# Designing a minibinder against the methyltransferase RsmD

The target is 16S rRNA (guanine(966)-N(2))-methyltransferase RsmD from a Bacillota bacterium.

Target sequence: MRIIAGVAKGRRLKTPKGLQTRPTSARVRESLFNILGSRIIDRAFLDLFAGSGVLGIEALSRGAARCVFIEKQPRNAQLIRENLAISGLAELAQVYTMDVLKGISVLGRKGETFSVITLDPPYGSPMAQRTIDALVQWDLCPAGGLIIVEHSAKDLIEPGEDKGFDLWRRESYGGTSLSFFVRGGGELSS

Starting binder: MIDELKEILVKYVEKYGDDKDEEELKEIFDEAAEFAKKSGKLDPEEIETIAEFYYQELLNRRYRKQ

A model of the two together, with the target as the first chain:
């Protein structure tokens, strides 16, 4: 698994072993960051259900100012740390080995915000919607920011009514979809 | 309250923690959490979550210094 662009371009990251962890494909990663464009440059990135950390590390390589990774599985969190060392980007990163919803609550209590937030929860589980709801509740995504969900193409993912997020784009890659929800600038924030 | 717990943990680690391994640091953070719970000011589960978060933050700081 290789970093596609930026200062760590071409670095080979370690991948999880076994059938239970599936890294985001290079095609999906390339499409995601082409859509994001310059929106990550000098901005904070939050990688939830981070797995190997490839999304957050790609963001750092492409110019994100910093990345926070939350990964519940200790083996995967260690893999993220190893991959950060391989990429030379560890100084811009923080890795938390903990439950995603708990991590969101503490980040929110600290007043942290992230211009781009990705989540790749287990397909068909309620965690995708629960995580979106927590991100909204704790106000981690500022005006103009993005929440990006990787999900099964057959899952319906919505931010909910009156929460200030709109579906900006939905892209399909066979059985996988990316849904991009944008936090409106809002009449209250401009 | 979150800043209060963080301040206690940082001071303790700065004075006594330079040679402590990850397990010893975890015990320190668990002890600080148990002390904070006795105040009764916050939900015990929230205190445990906050203590765990700052323990992880300290580990992140050590990782960066490699």
């Amino acid at each position: 698994m290789r970093i596609i662009a930026g200062v760590a371009k071409g670095r080979r990251l370690k991948t999880p072993k076994g059938l239970q962890t599936r890294p985001t494909s290079a095609r999906v990663r390339e499409s995601l960051f082409n859509i994001l464009g310059s929106r990550i440059i000098d901005r904070a990135f939050l990688d939830l259900f981070a797995g190997s950390g490839v999304l957050g590390i790609e963001a750092l390589s492409r110019g994100a100012a910093r990345c926070v990774f939350i990964e519940k599985q200790p083996r995967n969190a260690q893999l993220i740390r190893e991959n950060l060392a391989i990429s030379g980007l560890a100084e811009l990163a923080q890795v938390y080995t903990m439950d995603v919803l708990k991590g969101i609550s503490v980040l929110g209590r600290k007043g942290e915000t992230f211009s781009v937030i990705t989540l790749d929860p287990p397909y068909g589980s309620p965690m995708a919607q629960r995580t979106i709801d927590a991100l909204v509740q704790w106000d981690l995504c500022p005006a103009g920011g993005l929440i990006i969900v990787e999900h099964s193409a057959k899952d319906l993912i919505e931010p909910g009514e009156d929460k200030g997020f709109d579906l900006w784009r939905r892209e399909s890659y066979g059985g996988t979809s990316l849904s991009f929800f944008v936090r409106g600038g809002g009449e209250l924030s401009s | 309250m979150i800043d209060e717990l963080k301040e206690i943990l940082v001071k303790y680690v700065e004075k006594y923690g330079d040679d402590k391994d990850e397990e010893e640091l975890k015990e320190i953070f668990d002890e600080a959490a148990e002390f904070a719970k006795k105040s009764g000011k916050l939900d015990p589960e929230e205190i445990e979550t906050i203590a765990e978060f700052y323990y992880q933050e300290l580990l992140n700081r050590r990782y960066r210094k490699q």

Every structure and outcome described here comes from computation, and no affinity has been measured.

## The far end of the binder's third helix and its surroundings

The first mutant, N60Q, is predicted to stabilize the complex. Like the asparagine it replaces, binder Gln60 rests against target Gln94 and Val95 and hydrogen-bonds to the Val95 backbone. Binder Tyr63 meanwhile loses its packing against target Arg81, so the contacts offer no clear reason for the gain. This mutant becomes the current lead.

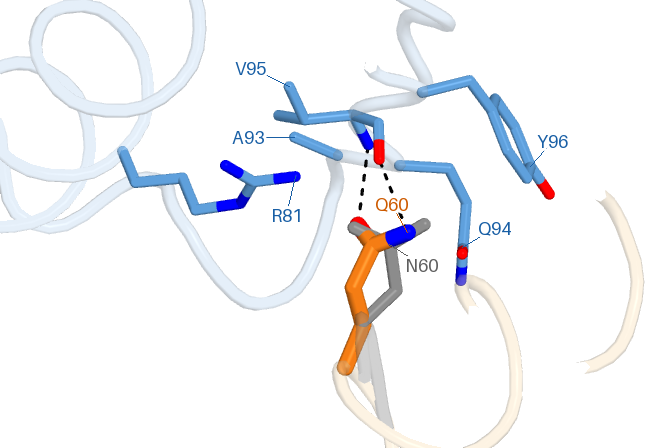
N60Q, with the old side chain in gray, the new one in orange, and target residues including Gln94 and Val95 in blue. Only one of the repeated predictions is pictured each time, with dashes for its possible hydrogen bonds; the text follows the consensus of the predictions, so the two can differ.

Y54E is predicted to be neutral. Binder Tyr54 only grazes target Lys110, whereas glutamate forms a salt bridge with it. Exposed charges give up favorable interactions with water when they pair, which may cancel the benefit. The lead keeps Tyr54.

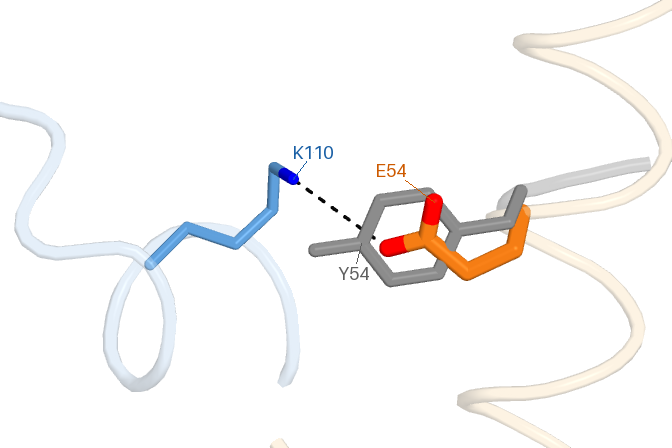
Y54E beside target Lys110.

Next comes R64K, which is predicted to be beneficial. Both arginine and lysine hydrogen-bond to the backbone of target Ala90 and Ala93 and lie against Glu91. A long, positive side chain seems a natural partner for backbone carbonyls and a nearby acid, but the unchanged contacts do not explain the preference for lysine. Lys64 joins the lead.

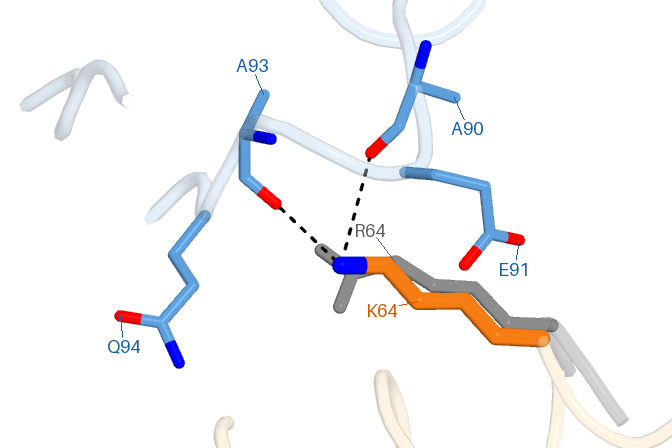
R64K with target Ala90, Glu91, Ala93 and Gln94.

Combining L59I with Q60N is predicted to destabilize the complex greatly. Binder Leu59 has no lasting contact with the target and Gln60 bonds to the target's Val95 backbone, but the mutant cannot be placed with confidence. Since the starting design accommodates Asn60, suspicion falls on isoleucine, whose branch near the backbone suits a helix less well than leucine. The pair does not isolate that effect, and neither change is kept.

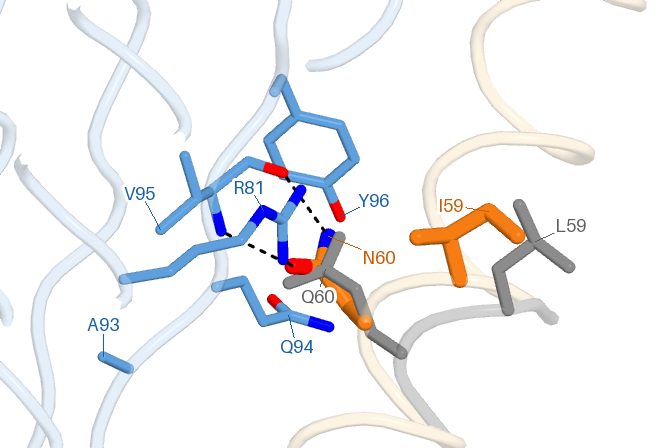
L59I and Q60N near target Gln94, Val95 and Tyr96.

## Along the third helix and the loop before it

L42E together with T49W is predicted to be strongly deleterious. In the lead, binder Leu42 brushes target Arg109 from a loop, and Thr49 sits against target Lys102. The mutant has no reliable binding mode. Tryptophan may be too large for the threonine's place, or a charge may disturb the loop, and the two effects cannot be separated here. Both changes are dropped.

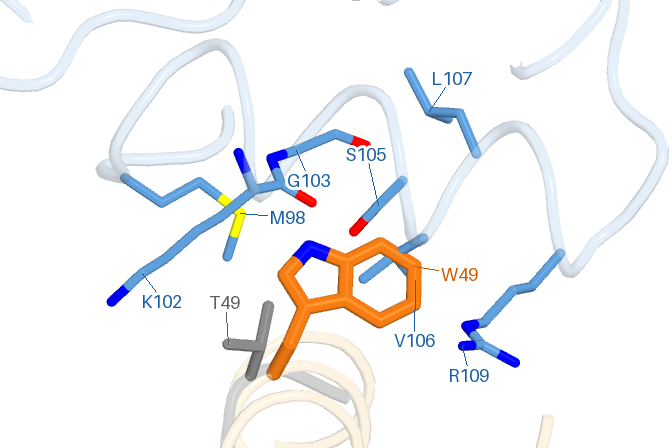
T49W near target Lys102, Ser105 and Val106, with the mutant superimposed on the earlier design's pose.

On its own, Q60E is predicted to destabilize the complex severely. The lead's Gln60 hydrogen-bonds to the backbone of target Val95, while the glutamate version finds no dependable placement. Glutamate has nearly the same shape but carries a negative charge and cannot normally donate a hydrogen bond. This suggests that the site needs a donor for a backbone carbonyl, and Gln60 stays.

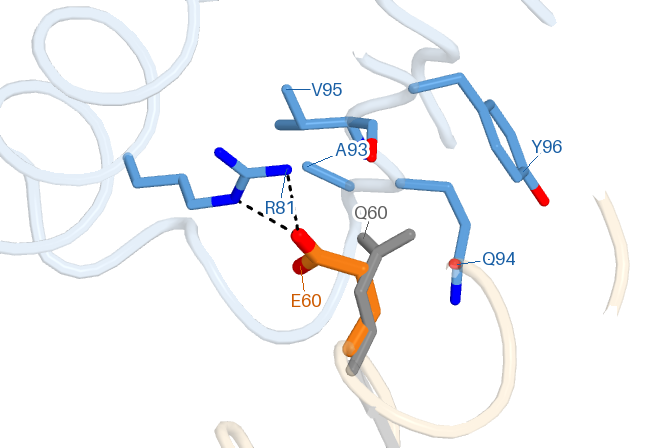
Q60E beside target Gln94, Val95 and Tyr96.

For L42A, the prediction is deleterious. Alanine loses the leucine's light touch on target Arg109, and new packing between binder Glu52 and target Met98 does not compensate. Because the lost contact is so marginal, Leu42 may matter more for supporting the binder's own loop. It remains in the lead.

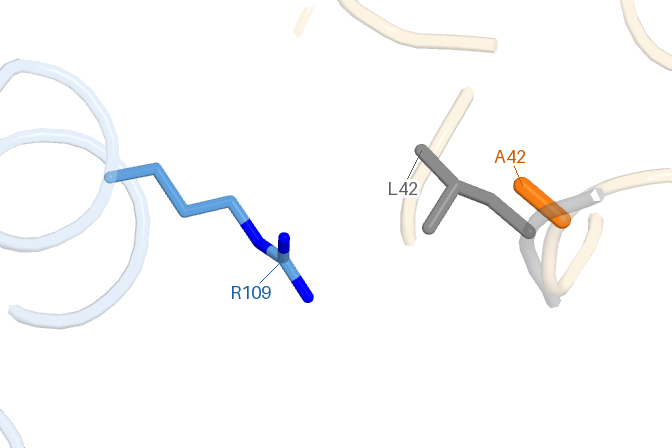
L42A near target Arg109.

## The second helix and the target's Arg109 and Lys110

The mutant carrying F35V and P44L is predicted to stabilize the complex substantially. Binder Phe35, in the second helix, makes no sustained target contact, but Val35 nestles against target Arg109 and Lys110. Position 44, at the start of the third helix, stays off the target as either proline or leucine.

Other contacts shift too. Binder Ser39 now hydrogen-bonds to and lies against Arg109, and binder Ile50 also packs there. Binder Ile2 leaves Arg109, and binder Glu57 gives up its salt bridge with Lys110. The smaller valine may let the second helix settle against the hydrocarbon stems of these basic residues, although Leu44 could contribute by reshaping the binder. The credit belongs to the pair, and both enter the lead.

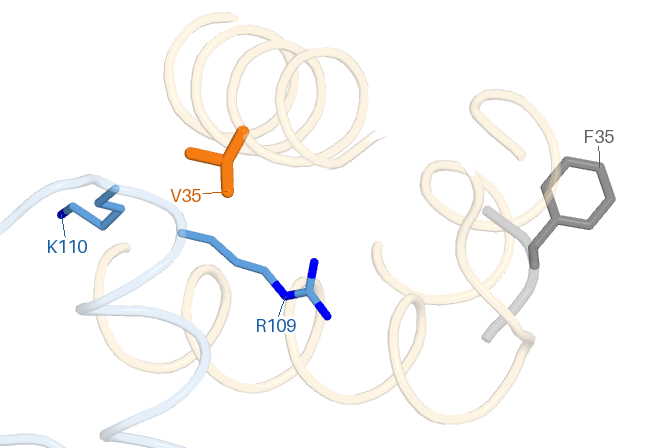
F35V with target Arg109 and Lys110, the old binder superimposed on the new pose.

## The central face of the interface and its edges

T49W paired with F53Y is predicted to be highly deleterious. In the lead, binder Thr49 meets target Lys102, and Phe53 fills a largely hydrophobic patch formed by target Tyr96, Met98, Val106, Leu107 and Lys110. The mutant yields no trustworthy model of the complex. Tyrosine could force a hydroxyl into that patch, but Trp49 has now appeared in two unfavorable mutants and may be responsible instead. The lead is unchanged.

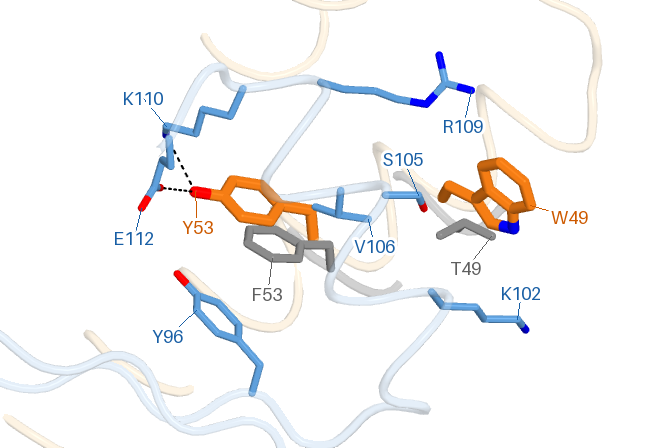
F53Y and T49W with target Tyr96, Lys102, Val106 and Lys110.

With I50N and E57Q, the complex is predicted to be much less stable. Binder Ile50 leans on target Arg109 in the lead, and Glu57 hydrogen-bonds to target Tyr96. After the changes, the binder's position is uncertain. Asparagine removes nonpolar surface, while glutamine removes a charge and is a weaker hydrogen-bond acceptor. Either could account for the loss, and neither is adopted.

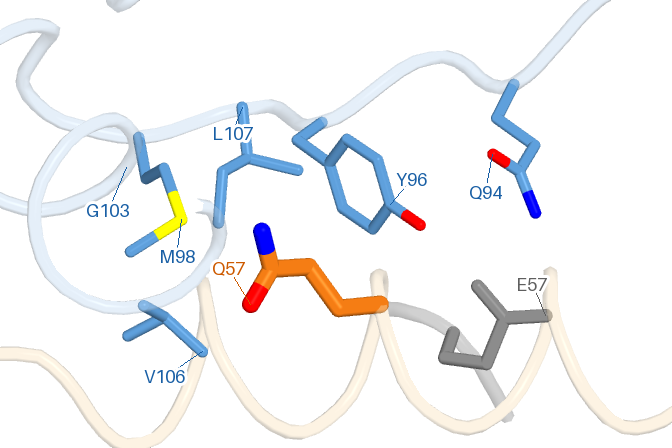
E57Q near target Gln94 and Tyr96, with the mutant overlaid on the earlier design's pose.

Q60N combined with Y63R is predicted to be beneficial. Binder Asn60 keeps the hydrogen bond to the target's Val95 backbone and the packing on Gln94, though it no longer packs on Val95. Where binder Tyr63 scarcely reaches target Arg81, Arg63 lies against it, and binder Lys64 picks up packing on target Glu91.

Two nearby positive charges would seem unfavorable, but arginines can stack their flat ends, which may be happening here. Glutamine was preferred at position 60 earlier, so either Arg63 supplies the gain or the best amide depends on its surroundings. Both changes pass into the lead.

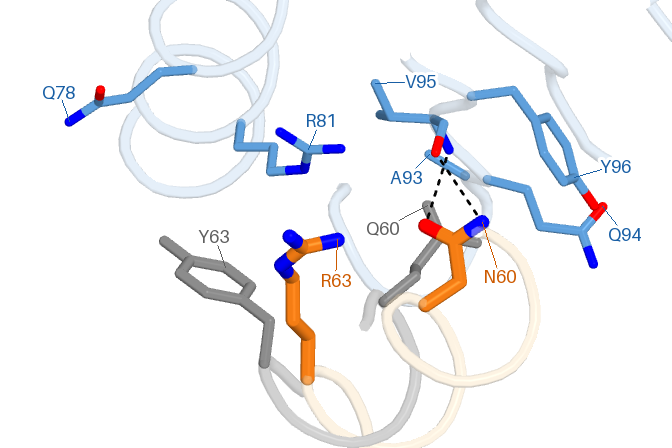
Q60N and Y63R with target Arg81, Gln94 and Val95.

The single change F53E is predicted to destabilize the complex drastically. The lead's phenyl ring contacts target Tyr96, Met98, Val106, Leu107 and Lys110, and without it no convincing pose emerges. Glutamate would both remove that packing and put a charge against nonpolar side chains, a cost that Lys110 apparently cannot offset. Phe53 is retained.

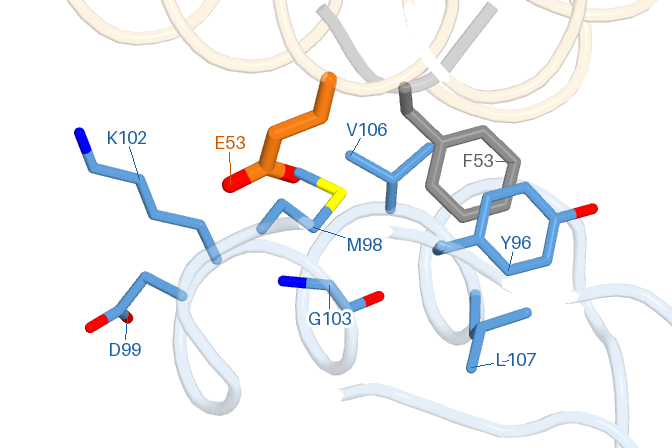
F53E among target Tyr96, Met98, Val106 and Leu107, with the mutant placed on the earlier design's pose.

E45L with F53W is predicted to be very deleterious. Binder Glu45 only skims target Lys102, whereas Phe53 occupies the hydrophobic patch, and the mutant does not dock reliably. Tryptophan may be too bulky for a space that fits a phenyl ring, although losing an acid near Lys102 could also matter. Both changes are set aside.

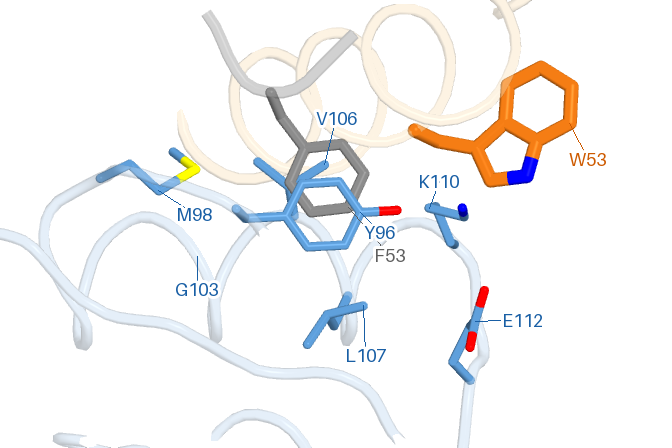
F53W among target Tyr96, Met98, Val106 and Leu107, with the mutant superimposed on the earlier design's pose.

T49F is predicted to destabilize the complex markedly. Phenylalanine still meets target Lys102, as threonine does, while binder Lys64 loses its packing on target Glu91 at the other end of the helix. These contacts hardly explain so large a loss. A bulky ring may nudge the whole helix out of place, which would also fit both Trp49 mutants. The lead keeps Thr49.

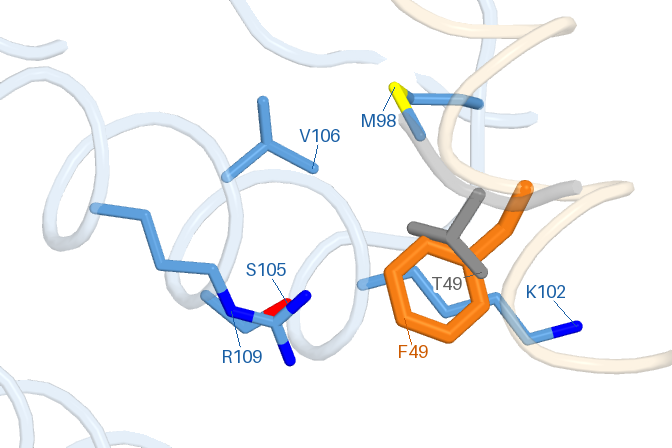
T49F near target Met98, Lys102 and Val106.

## The third helix along the target's strand

Making Q56Y and K64A together is predicted to be neutral. Binder Gln56 packs on target Tyr96 and Thr97 and hydrogen-bonds to the Thr97 backbone. Tyrosine gives up that bond but extends the packing to target Met98. Binder Ala64 loses the lysine's bond to the target's Ala93 backbone and only just reaches Glu91. Added packing may balance the lost bonds, or each change may matter little. Neither is carried forward.

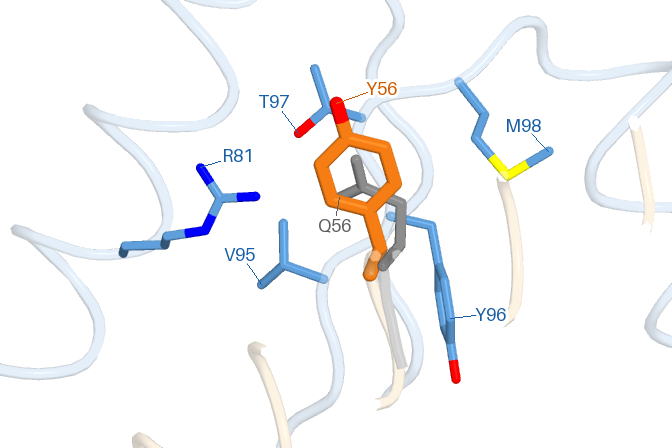
Q56Y with target Tyr96, Thr97 and Met98.

The prediction for N60T is deleterious. Binder Asn60 packs on target Gln94 and bonds to the Val95 backbone, but threonine does neither and merely brushes Val95. Its hydroxyl can donate a hydrogen bond, yet probably cannot reach as far as the amide of asparagine or glutamine. Asn60 stays.

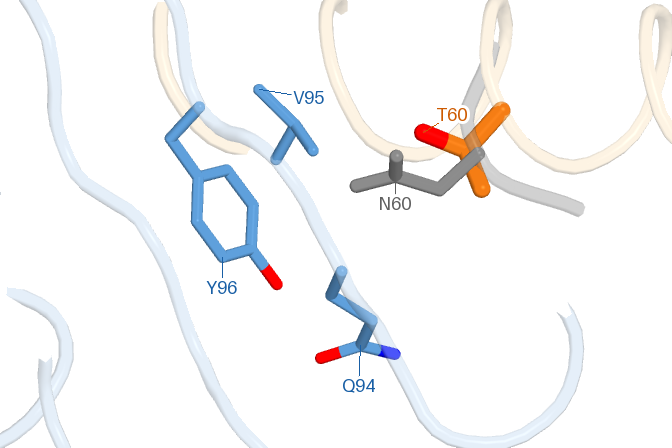
N60T beside target Gln94, Val95 and Tyr96.

E57I is predicted to destabilize the complex sharply. Binder Glu57 hydrogen-bonds to target Tyr96, which an isoleucine side chain cannot do, and the mutant has no well-defined placement. Together with the earlier mutant containing Gln57, this suggests that a carboxylate suits the site, though the helix may also dislike isoleucine's branching. Glu57 is kept.

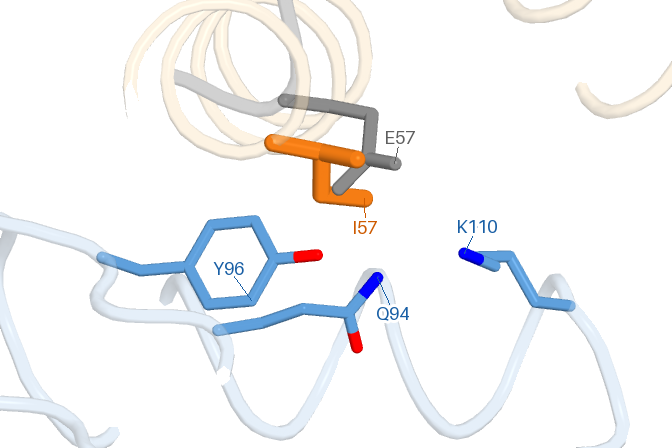
E57I near target Gln94, Tyr96 and Lys110, with the mutant overlaid on the earlier design's pose.

## The complete interface

The best design overall is the lead produced by Q60N and Y63R. It differs from the start by F35V, P44L, Y63R and R64K, with position 60 back at asparagine. Its interface is modelled with confidence, and the complex is predicted to be far more stable than the starting one.

Final binder: MIDELKEILVKYVEKYGDDKDEEELKEIFDEAAEVAKKSGKLDLEEIETIAEFYYQELLNRRRKKQ

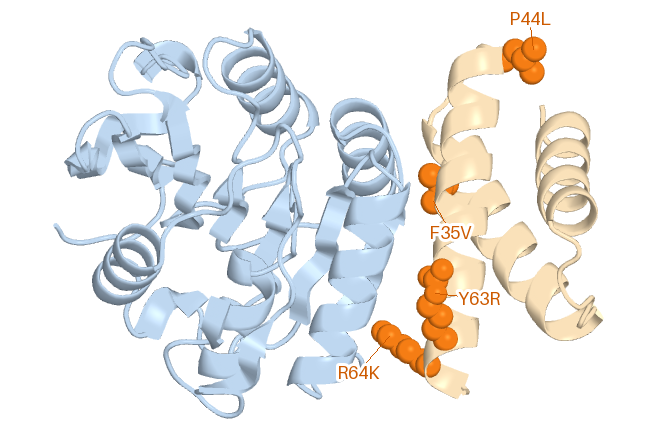
The whole final complex, with the target in pale blue, the binder in pale orange, and side chains that differ from the start as orange spheres.

The predictions favor a helix that presents Phe53 to the patch around target Tyr96, Met98, Val106 and Leu107, with a small Thr49 beside target Lys102. Along the target's strand, they favor Glu57 bonding to Tyr96 and an asparagine or glutamine at position 60 reaching the Val95 backbone. Lys64 is preferred to arginine, and Arg63 is accommodated beside target Arg81. Positions 56 and 64 appear more forgiving, at least when changed together.

Around target Arg109 and Lys110, the favored arrangement combines nonpolar packing from binder Val35 and Ile50 with hydrogen bonds from Lys38 and Ser39 and a salt bridge from Glu46. Leu42 is worth keeping in the loop, and Leu44 accompanies Val35.

The predictions argue against large rings at binder position 49, an acid at 53, glutamate or threonine at 60, isoleucine at 57 and alanine at 42. Tyrosine and tryptophan at 53 are also suspect, though each appears only alongside another change.